Researcher: The target is a bacterial [ribosomal protein bS18]-alanine N-acetyltransferase. The site spans helices, loops and strands, mostly near its N-terminus, and the binder is an antibody Fv.

Target: MDKLVIRDMGEEDILEVVNIEQVSFSTPWSEQSFLRELYRKYSIMKVAVFRDKIIGYICADYKFHEACILNLAVHPDYRRRGVATILMNNVINELKNRGCVFLYLKVRFSNTGAKEFYKRFGFKTESIRKKYYSNPDEDALVMMGRL

Starting design: VH: EVQLQQSGAELVKPGASVKLSCTASGFTFTLSIIHWVKQRPEQGLEWIGRILIQLGSIKYDPKFQGKATITADTSSNTAYLQLSSLTSEDTAVYYCARLSHSYYWGQGTTLTVSS VL: DIVLTQSQKFMSTSVGDRVSVTCKASQNVRSRLAWYQQKPGQSPKALIYSASIRHSGVPDRFTGSGSGTDFTLTISNVQSEDLAEYFCQQSRSLPLTFGGGTKLEIK

Here is the predicted structure of the unmutated complex.
């Protein structure tokens, strides 16, 4: 059985990443947003690779002892196979090694699957951001986990 | 099979310009990134710049700003490196290279600048 | 710019030996480090990417290790065809930069 590889994202991955992004979110990041984030000093950008294909990615940033998951997606054909968990654990371990203590994220209020996923990592609801998302307009649930 | 075929050796005089080519096959050129690298025996490998073909986005090492011009022609799957105002310091082997799914280097083009 | 230092310019070894080529980055490059082999009169060939992932077709005797600032290319069971110069390269930040190279000589 071929193994899954987690590695740093590079410029060469961006088009595949954008393709997954566009089918995963109603307000997807642009190619330029991924390129900009790729070179930010305090960002962590990872891809999951299976049989030479990008099947998922995770984007985070950090400042001092705090960090934020900015983006996480898995290719539709590879969902519910633990890929998101592997990506999360990889980034969490790196953030711990950098001295981060708190990890934040936002999800659409209606996204029950994502809420249950993050609860398994010990994330708890912290606040609500009114009308944070668009297309359609929707509140964001802000969740926080202790590393 | 992936290939990057570079143009042949060049012997040119100081002050001239030269345009080196790199023709791609075995992969989708428009979805790739082409890098250019200079090699001299005592100075090693120096990155000149790269072009993201689909976006048309070009970046240069500041040391080559004004010296090098990177372009591409998608109809011929060819990337180009133009070097201007040649001096003896431009005598080198020039490589095109790809970093996508695997790292591939062209065979190199030897440029000799001699008076 | 991120400077990559290969402290040994020359290394001499024998067939069957184990040799390690080192590369130190001036800044944290995460795992964005590659290793290349260049034989006399040839273009560079990729050995390792992402610090430790072997390129397709590269013999198992080549292994990459390290992350952050300290990286090693290890060649076990050195063969006569391993006579070459070895370069590291980082892709964490533009401009991309290369190590000065390590020439491996086989006795």

Modeller: Every structure and effect on binding here is a model's prediction, not a measurement. Binder residues are marked HC or LC for heavy or light chain, and unmarked residues are the target's. Numbering runs sequentially along each chain.

Researcher: HC Leu31 rests against Leu15. What does HC Leu31Lys do?

Modeller: It is predicted to be beneficial and becomes the current lead. Lysine still lies against Leu15, so the contacts don't explain the gain, though its charge may suit this acidic region.

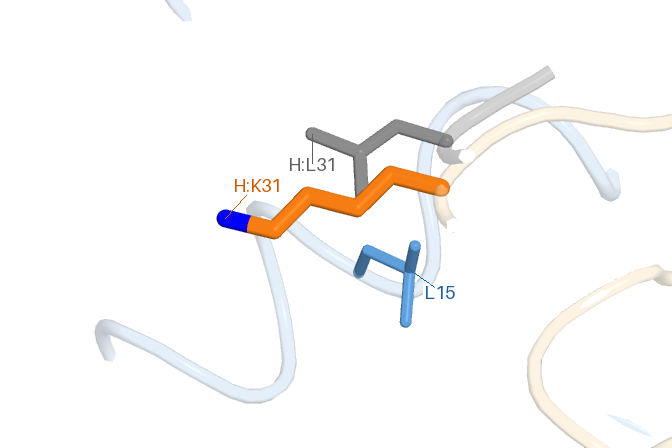
HC Leu31Lys beside Leu15, with the old side chain gray, the new one orange and the target blue. Throughout, dashed lines are the polar contacts of just the one model drawn; the text counts only contacts that most of the models share.

Researcher: What about LC Arg30Asn/Tyr49Gln/Leu94Arg? LC Arg30 hydrogen-bonds to Tyr62 and the backbone of Lys41 and Ser43, and presses against the similarly charged Arg98. LC Tyr49 grazes Arg7, and LC Leu94 contacts Tyr39.

Modeller: That design underperforms in silico and is dropped. The asparagine trades those hydrogen bonds for one to Arg98, and the glutamine still grazes Arg7. LC Arg94 keeps Tyr39 and forms a salt bridge with Glu11, which apparently cannot offset the costs. No single swap can be blamed.

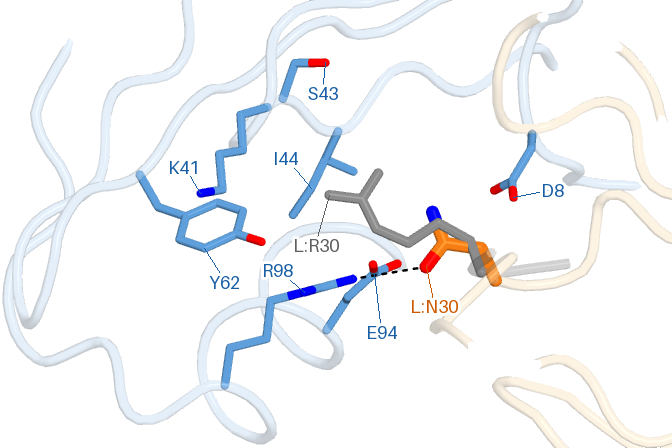
LC Arg30Asn near Lys41, Ser43, Tyr62 and Arg98.

Researcher: And HC Ser100His with LC Arg30Ile/Ser93Leu? Besides changing the same arginine, this replaces an HC serine against Glu12 and an LC serine skimming Tyr39.

Modeller: It is far less likely to bind, by the model, so the current lead stays. The antibody cannot be placed reliably, leaving no contacts to interpret. Bulk at either serine position or lost hydrogen bonding could be responsible.

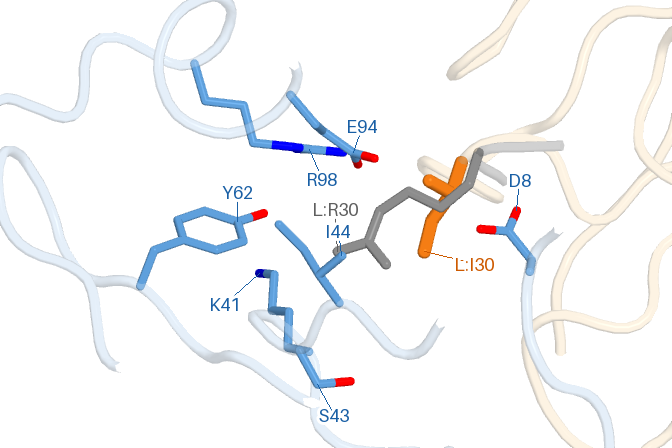
LC Arg30Ile with Lys41, Ser43, Tyr62 and Arg98.

Researcher: LC Ser50, in CDR-L2, sits against Arg7. How does LC Ser50Tyr fare?

Modeller: It is inferior by the score and isn't kept. Tyrosine adds a hydrogen bond to Arg7, but LC Ile53 loses its contact with that residue, and LC Arg30 its bond to Lys41. The ring probably disturbs the surrounding fit.

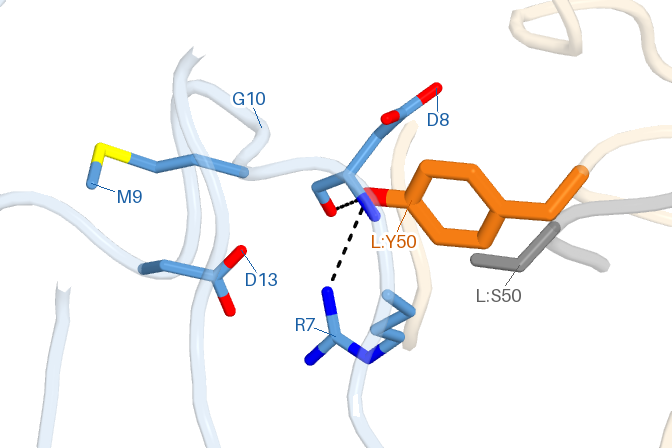
LC Ser50Tyr beside Arg7, Asp8 and Asp13.

Researcher: HC Arg50, in CDR-H2, forms a salt bridge with Glu11. What happens with HC Arg50Trp?

Modeller: The swap is predicted to be strongly deleterious and is discarded. No dependable binding arrangement emerges. A bulky, neutral ring cannot replace the charge pair, which suggests that the bridge anchors the interface, although crowding may contribute.

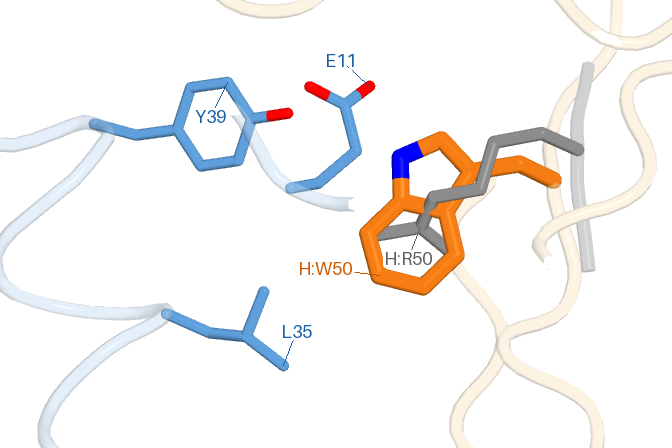
HC Arg50Trp with Glu11, Leu35 and Tyr39.

Researcher: What of HC Ser32Ala, in CDR-H1, where serine has no lasting target contact?

Modeller: It is predicted to be neutral, and serine stays. Alanine doesn't engage the target either, so the hydroxyl seems to matter little.

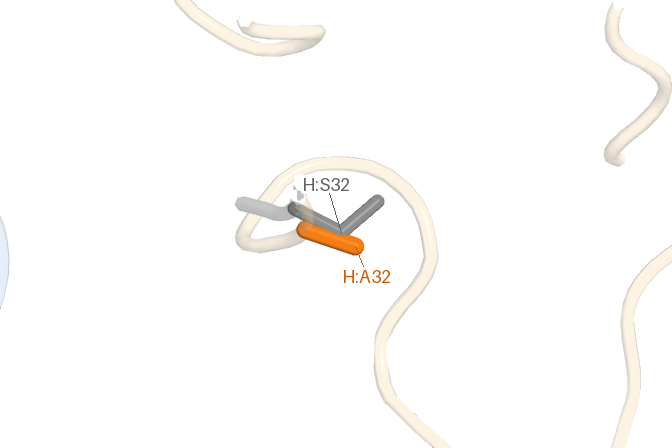
HC Ser32Ala, with no target residue near enough to draw.

Researcher: LC Ile53 leans on Arg7. What does LC Ile53Gly do?

Modeller: It underperforms in silico, so isoleucine remains. Glycine loses touch with the target, and LC Arg92 loses its bond to the Lys41 backbone. Removing the side chain probably costs packing and may loosen CDR-L2.

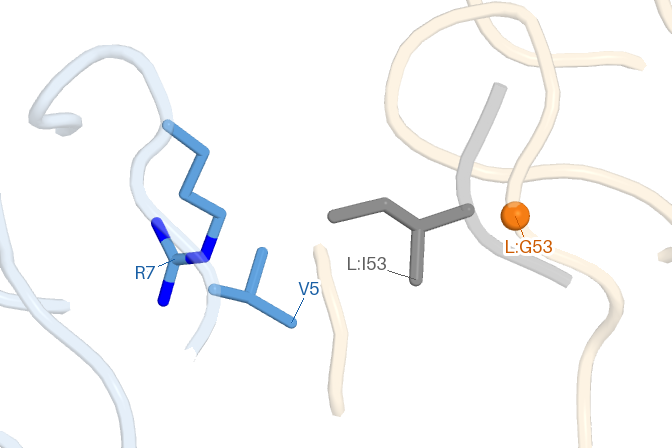
LC Ile53Gly near Val5 and Arg7.

Researcher: Consider HC Ile33Thr with LC Arg30Gln/Arg92Leu. HC Ile33 contacts Glu11 and Glu12, LC Arg30 has the bonds described earlier, and LC Arg92 hydrogen-bonds to the backbone of Leu38, Arg40 and Lys41.

Modeller: By the score this design is far inferior, and it is dropped. Its placement is too uncertain to give contacts. Weakening both chains' footholds together may be the cause, but the swaps can't be separated.

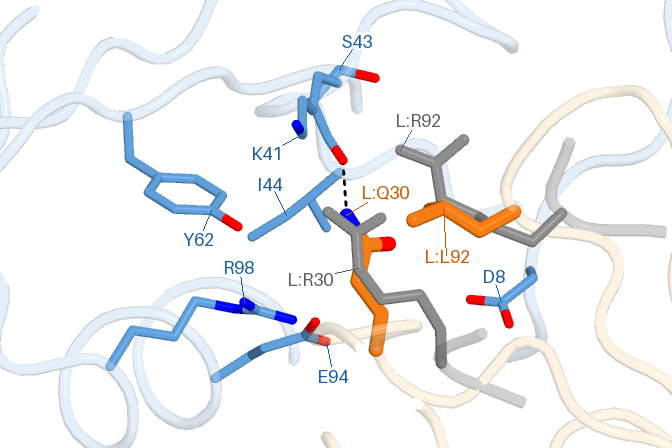
LC Arg30Gln/Arg92Leu with Asp8, Lys41, Ser43 and Arg98.

Researcher: HC Gln54, in CDR-H2, touches Leu15. How about HC Gln54Tyr?

Modeller: It outperforms the current lead in silico and replaces it. Tyrosine keeps Leu15 and also reaches Glu31, so its ring plausibly covers more of these helices.

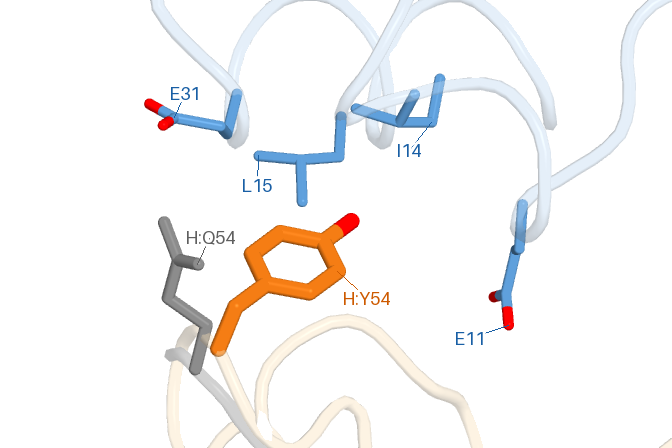
HC Gln54Tyr beside Ile14, Leu15 and Glu31.

Researcher: And LC Arg30Gln/Leu96His? LC Arg30 bonds to the Lys41 and Ser43 backbone while lying against Arg98. LC Leu96, in CDR-L3, has no consistent target contact.

Modeller: This design is more likely to bind, by the model, and both swaps carry forward. Glutamine retains the Ser43 bond, and histidine hydrogen-bonds to Tyr39. LC Arg32 gains a bond to the Leu38 backbone, and HC Arg50 adds packing against Glu11. Less repulsion from Arg98, the new polar contacts, or both may explain it.

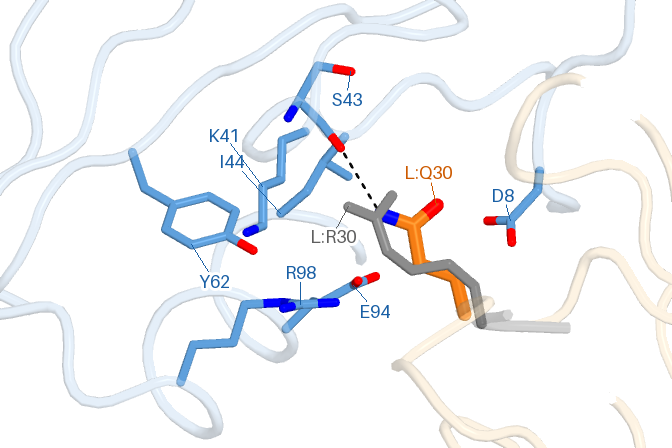
LC Arg30Gln near Lys41, Ser43 and Arg98.

Researcher: What about HC Lys31Arg/Leu55Tyr, where lysine touches Leu15 and leucine touches Glu31?

Modeller: The pair is predicted to be deleterious and isn't adopted. Arginine stays on Leu15, and tyrosine spans Leu15 and Glu31. Across the interface, LC Arg32 loses its Leu38 bond and nears the positive Arg7, LC Ile53 leaves Arg7, and LC His96 loses its Tyr39 bond. The added bulk may shift the whole antibody.

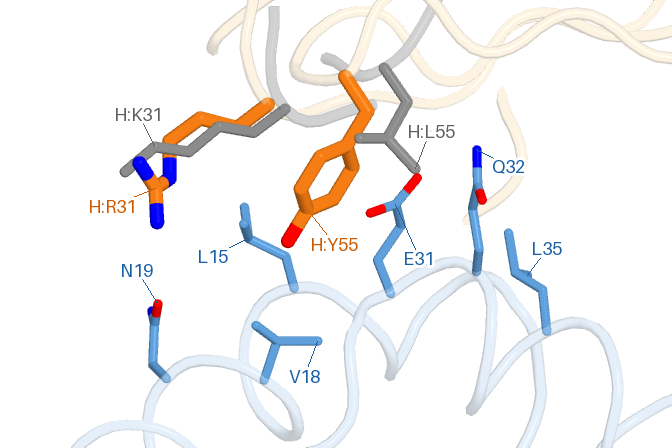
HC Lys31Arg/Leu55Tyr with Leu15, Glu31, Gln32 and Leu35.

Researcher: LC Arg32, in CDR-L1, contacts Asp8 and Leu38 and bonds to the latter's backbone. What does LC Arg32Phe give?

Modeller: A design far inferior by the score, so arginine stays. Phenylalanine lies against Asp8 and Met9, and the bond from LC His96 to Tyr39 disappears. This position may need a side chain that can hydrogen-bond to the target's backbone.

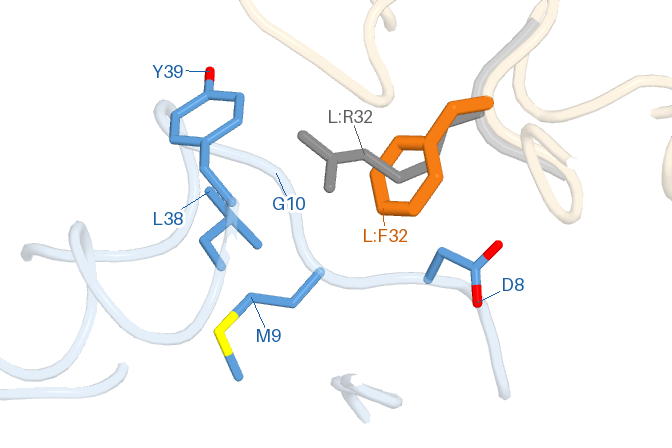
LC Arg32Phe beside Asp8, Met9 and Leu38.

Researcher: And LC Arg32Gly/Arg92Tyr/Leu94Ile? That changes the same arginine, the one bonding to Leu38, Arg40 and Lys41, and the leucine against Tyr39.

Modeller: It underperforms by a wide margin in silico and is set aside. Glycine's backbone bonds to Asp8, tyrosine only brushes Tyr39 and Tyr42, and isoleucine keeps Tyr39. LC His96 loses its bond too. Giving up both arginines' bonds to the target backbone is a plausible cause.

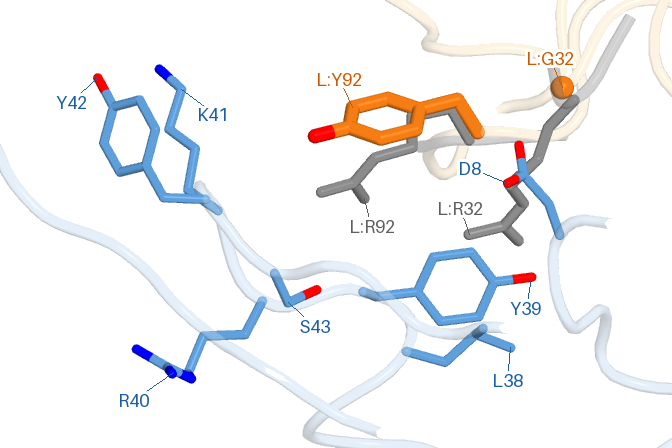
LC Arg32Gly/Arg92Tyr with Asp8 and Leu38 through Ser43.

Researcher: How does HC Leu52Ile/Ser102Arg/Tyr103Ala do? The leucine contacts Leu35, while the two CDR-H3 residues have no stable target contact.

Modeller: It is superior by the score and becomes the current lead. Isoleucine keeps Leu35, HC Arg102 settles against Glu12, and alanine stays clear of the target. The unchanged HC Arg98 gains a salt bridge to Glu12. Positive charge around that glutamate probably helps, though no swap is isolated.

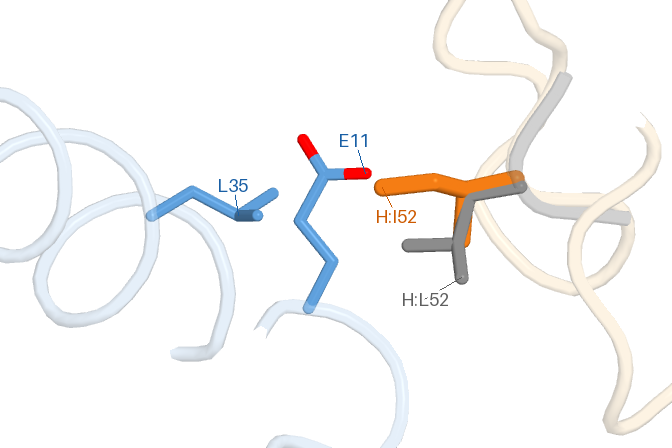
HC Leu52Ile near Glu11 and Leu35.

Researcher: HC Tyr54 now rests on Leu15 alone. What about HC Tyr54His?

Modeller: It performs about equally in silico, and tyrosine is retained. Histidine contacts Leu15 and Glu31 and hydrogen-bonds to the latter. Either ring seems to serve, with no evident gain from the extra bond.

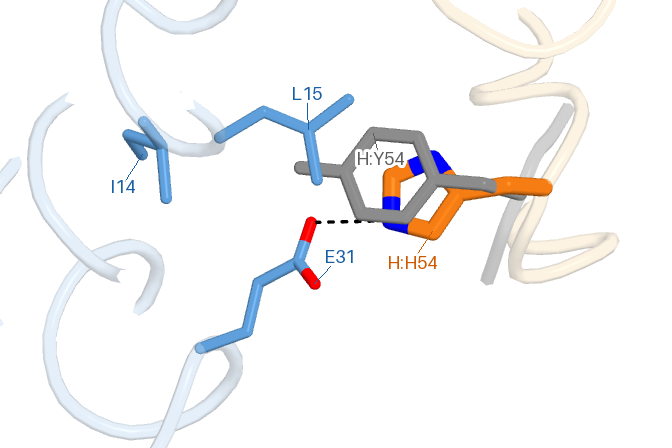
HC Tyr54His with Ile14, Leu15 and Glu31.

Researcher: LC Arg92 now bonds to the backbone of Leu38 and Arg40. What does LC Arg92His do?

Modeller: It is predicted to be neutral, leaving the current lead unchanged. Histidine merely skims Tyr39. LC Arg32 moves its backbone bonding from Leu38 to Met9 and Met45, and LC His96 exchanges its Tyr39 bond for packing. That rearrangement may compensate.

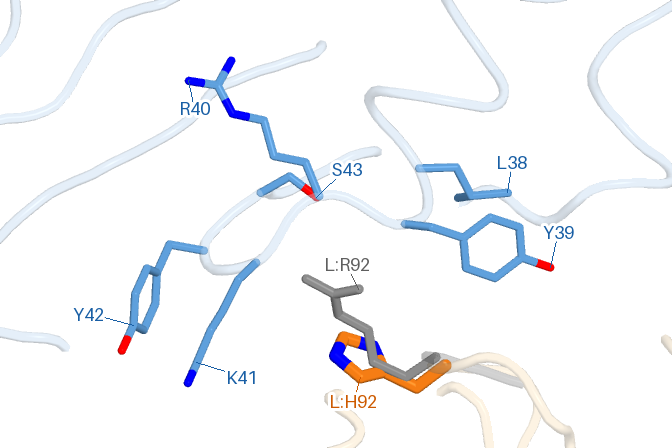
LC Arg92His beside Leu38, Tyr39 and Arg40.

Researcher: And LC Arg32Tyr, replacing the arginine on Asp8 and Leu38?

Modeller: It is about as likely to bind, by the model, and isn't carried forward. Tyrosine contacts Asp8 and Met9 and hydrogen-bonds to the Met9 backbone, while LC His96 again switches to packing. The hydroxyl may supply what phenylalanine lacks, although the two swaps are made in different leads.

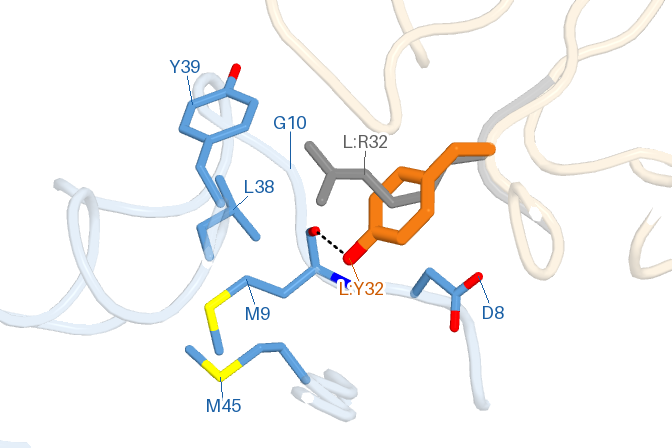
LC Arg32Tyr with Asp8, Met9, Leu38 and Met45.

Researcher: Which design is best overall?

Modeller: The one carrying HC Leu31Lys/Leu52Ile/Gln54Tyr/Ser102Arg/Tyr103Ala and LC Arg30Gln/Leu96His. It far outperforms the start in silico, and its interface is predicted with confidence.

Final design: VH: EVQLQQSGAELVKPGASVKLSCTASGFTFTKSIIHWVKQRPEQGLEWIGRIIIYLGSIKYDPKFQGKATITADTSSNTAYLQLSSLTSEDTAVYYCARLSHRAYWGQGTTLTVSS VL: DIVLTQSQKFMSTSVGDRVSVTCKASQNVQSRLAWYQQKPGQSPKALIYSASIRHSGVPDRFTGSGSGTDFTLTISNVQSEDLAEYFCQQSRSLPHTFGGGTKLEIK

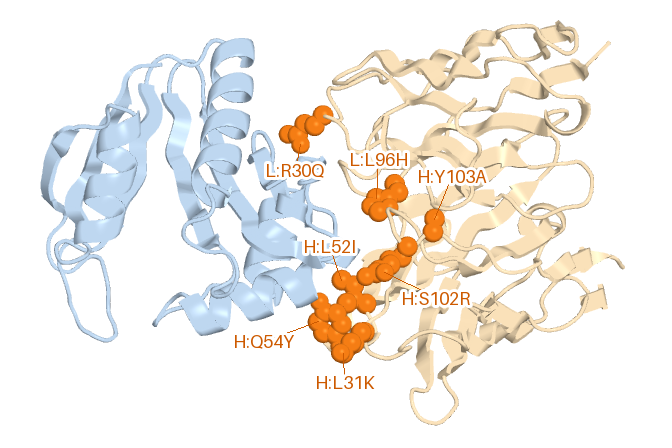
The final complex, with the target pale blue, the binder pale orange and side chains that differ from the start as orange spheres.

Researcher: So what does this target want from a binder?

Modeller: The predictions favor positive charge at Glu11 and Glu12, supplied by HC Arg50, HC Arg98 and HC Arg102, with HC Ile33 packed alongside. Over Leu15, they favor lysine at HC 31 and a tyrosine or histidine ring at HC 54. Aliphatic side chains at HC 52, HC 55, LC 53 and LC 94 cover Leu35, Glu31, Arg7 and Tyr39, respectively.

LC Gln30 and LC His96 are favored as a pair. LC 32 appears to want a hydrogen-bond donor that reaches the target backbone, such as arginine or tyrosine, while LC 92 accepts arginine or histidine.

The predictions argue against tryptophan at HC 50, tyrosine at LC 50, glycine at LC 53, phenylalanine at LC 32, and removing several backbone-bonding side chains together. A larger residue that adds a local contact can still cost more elsewhere in the interface.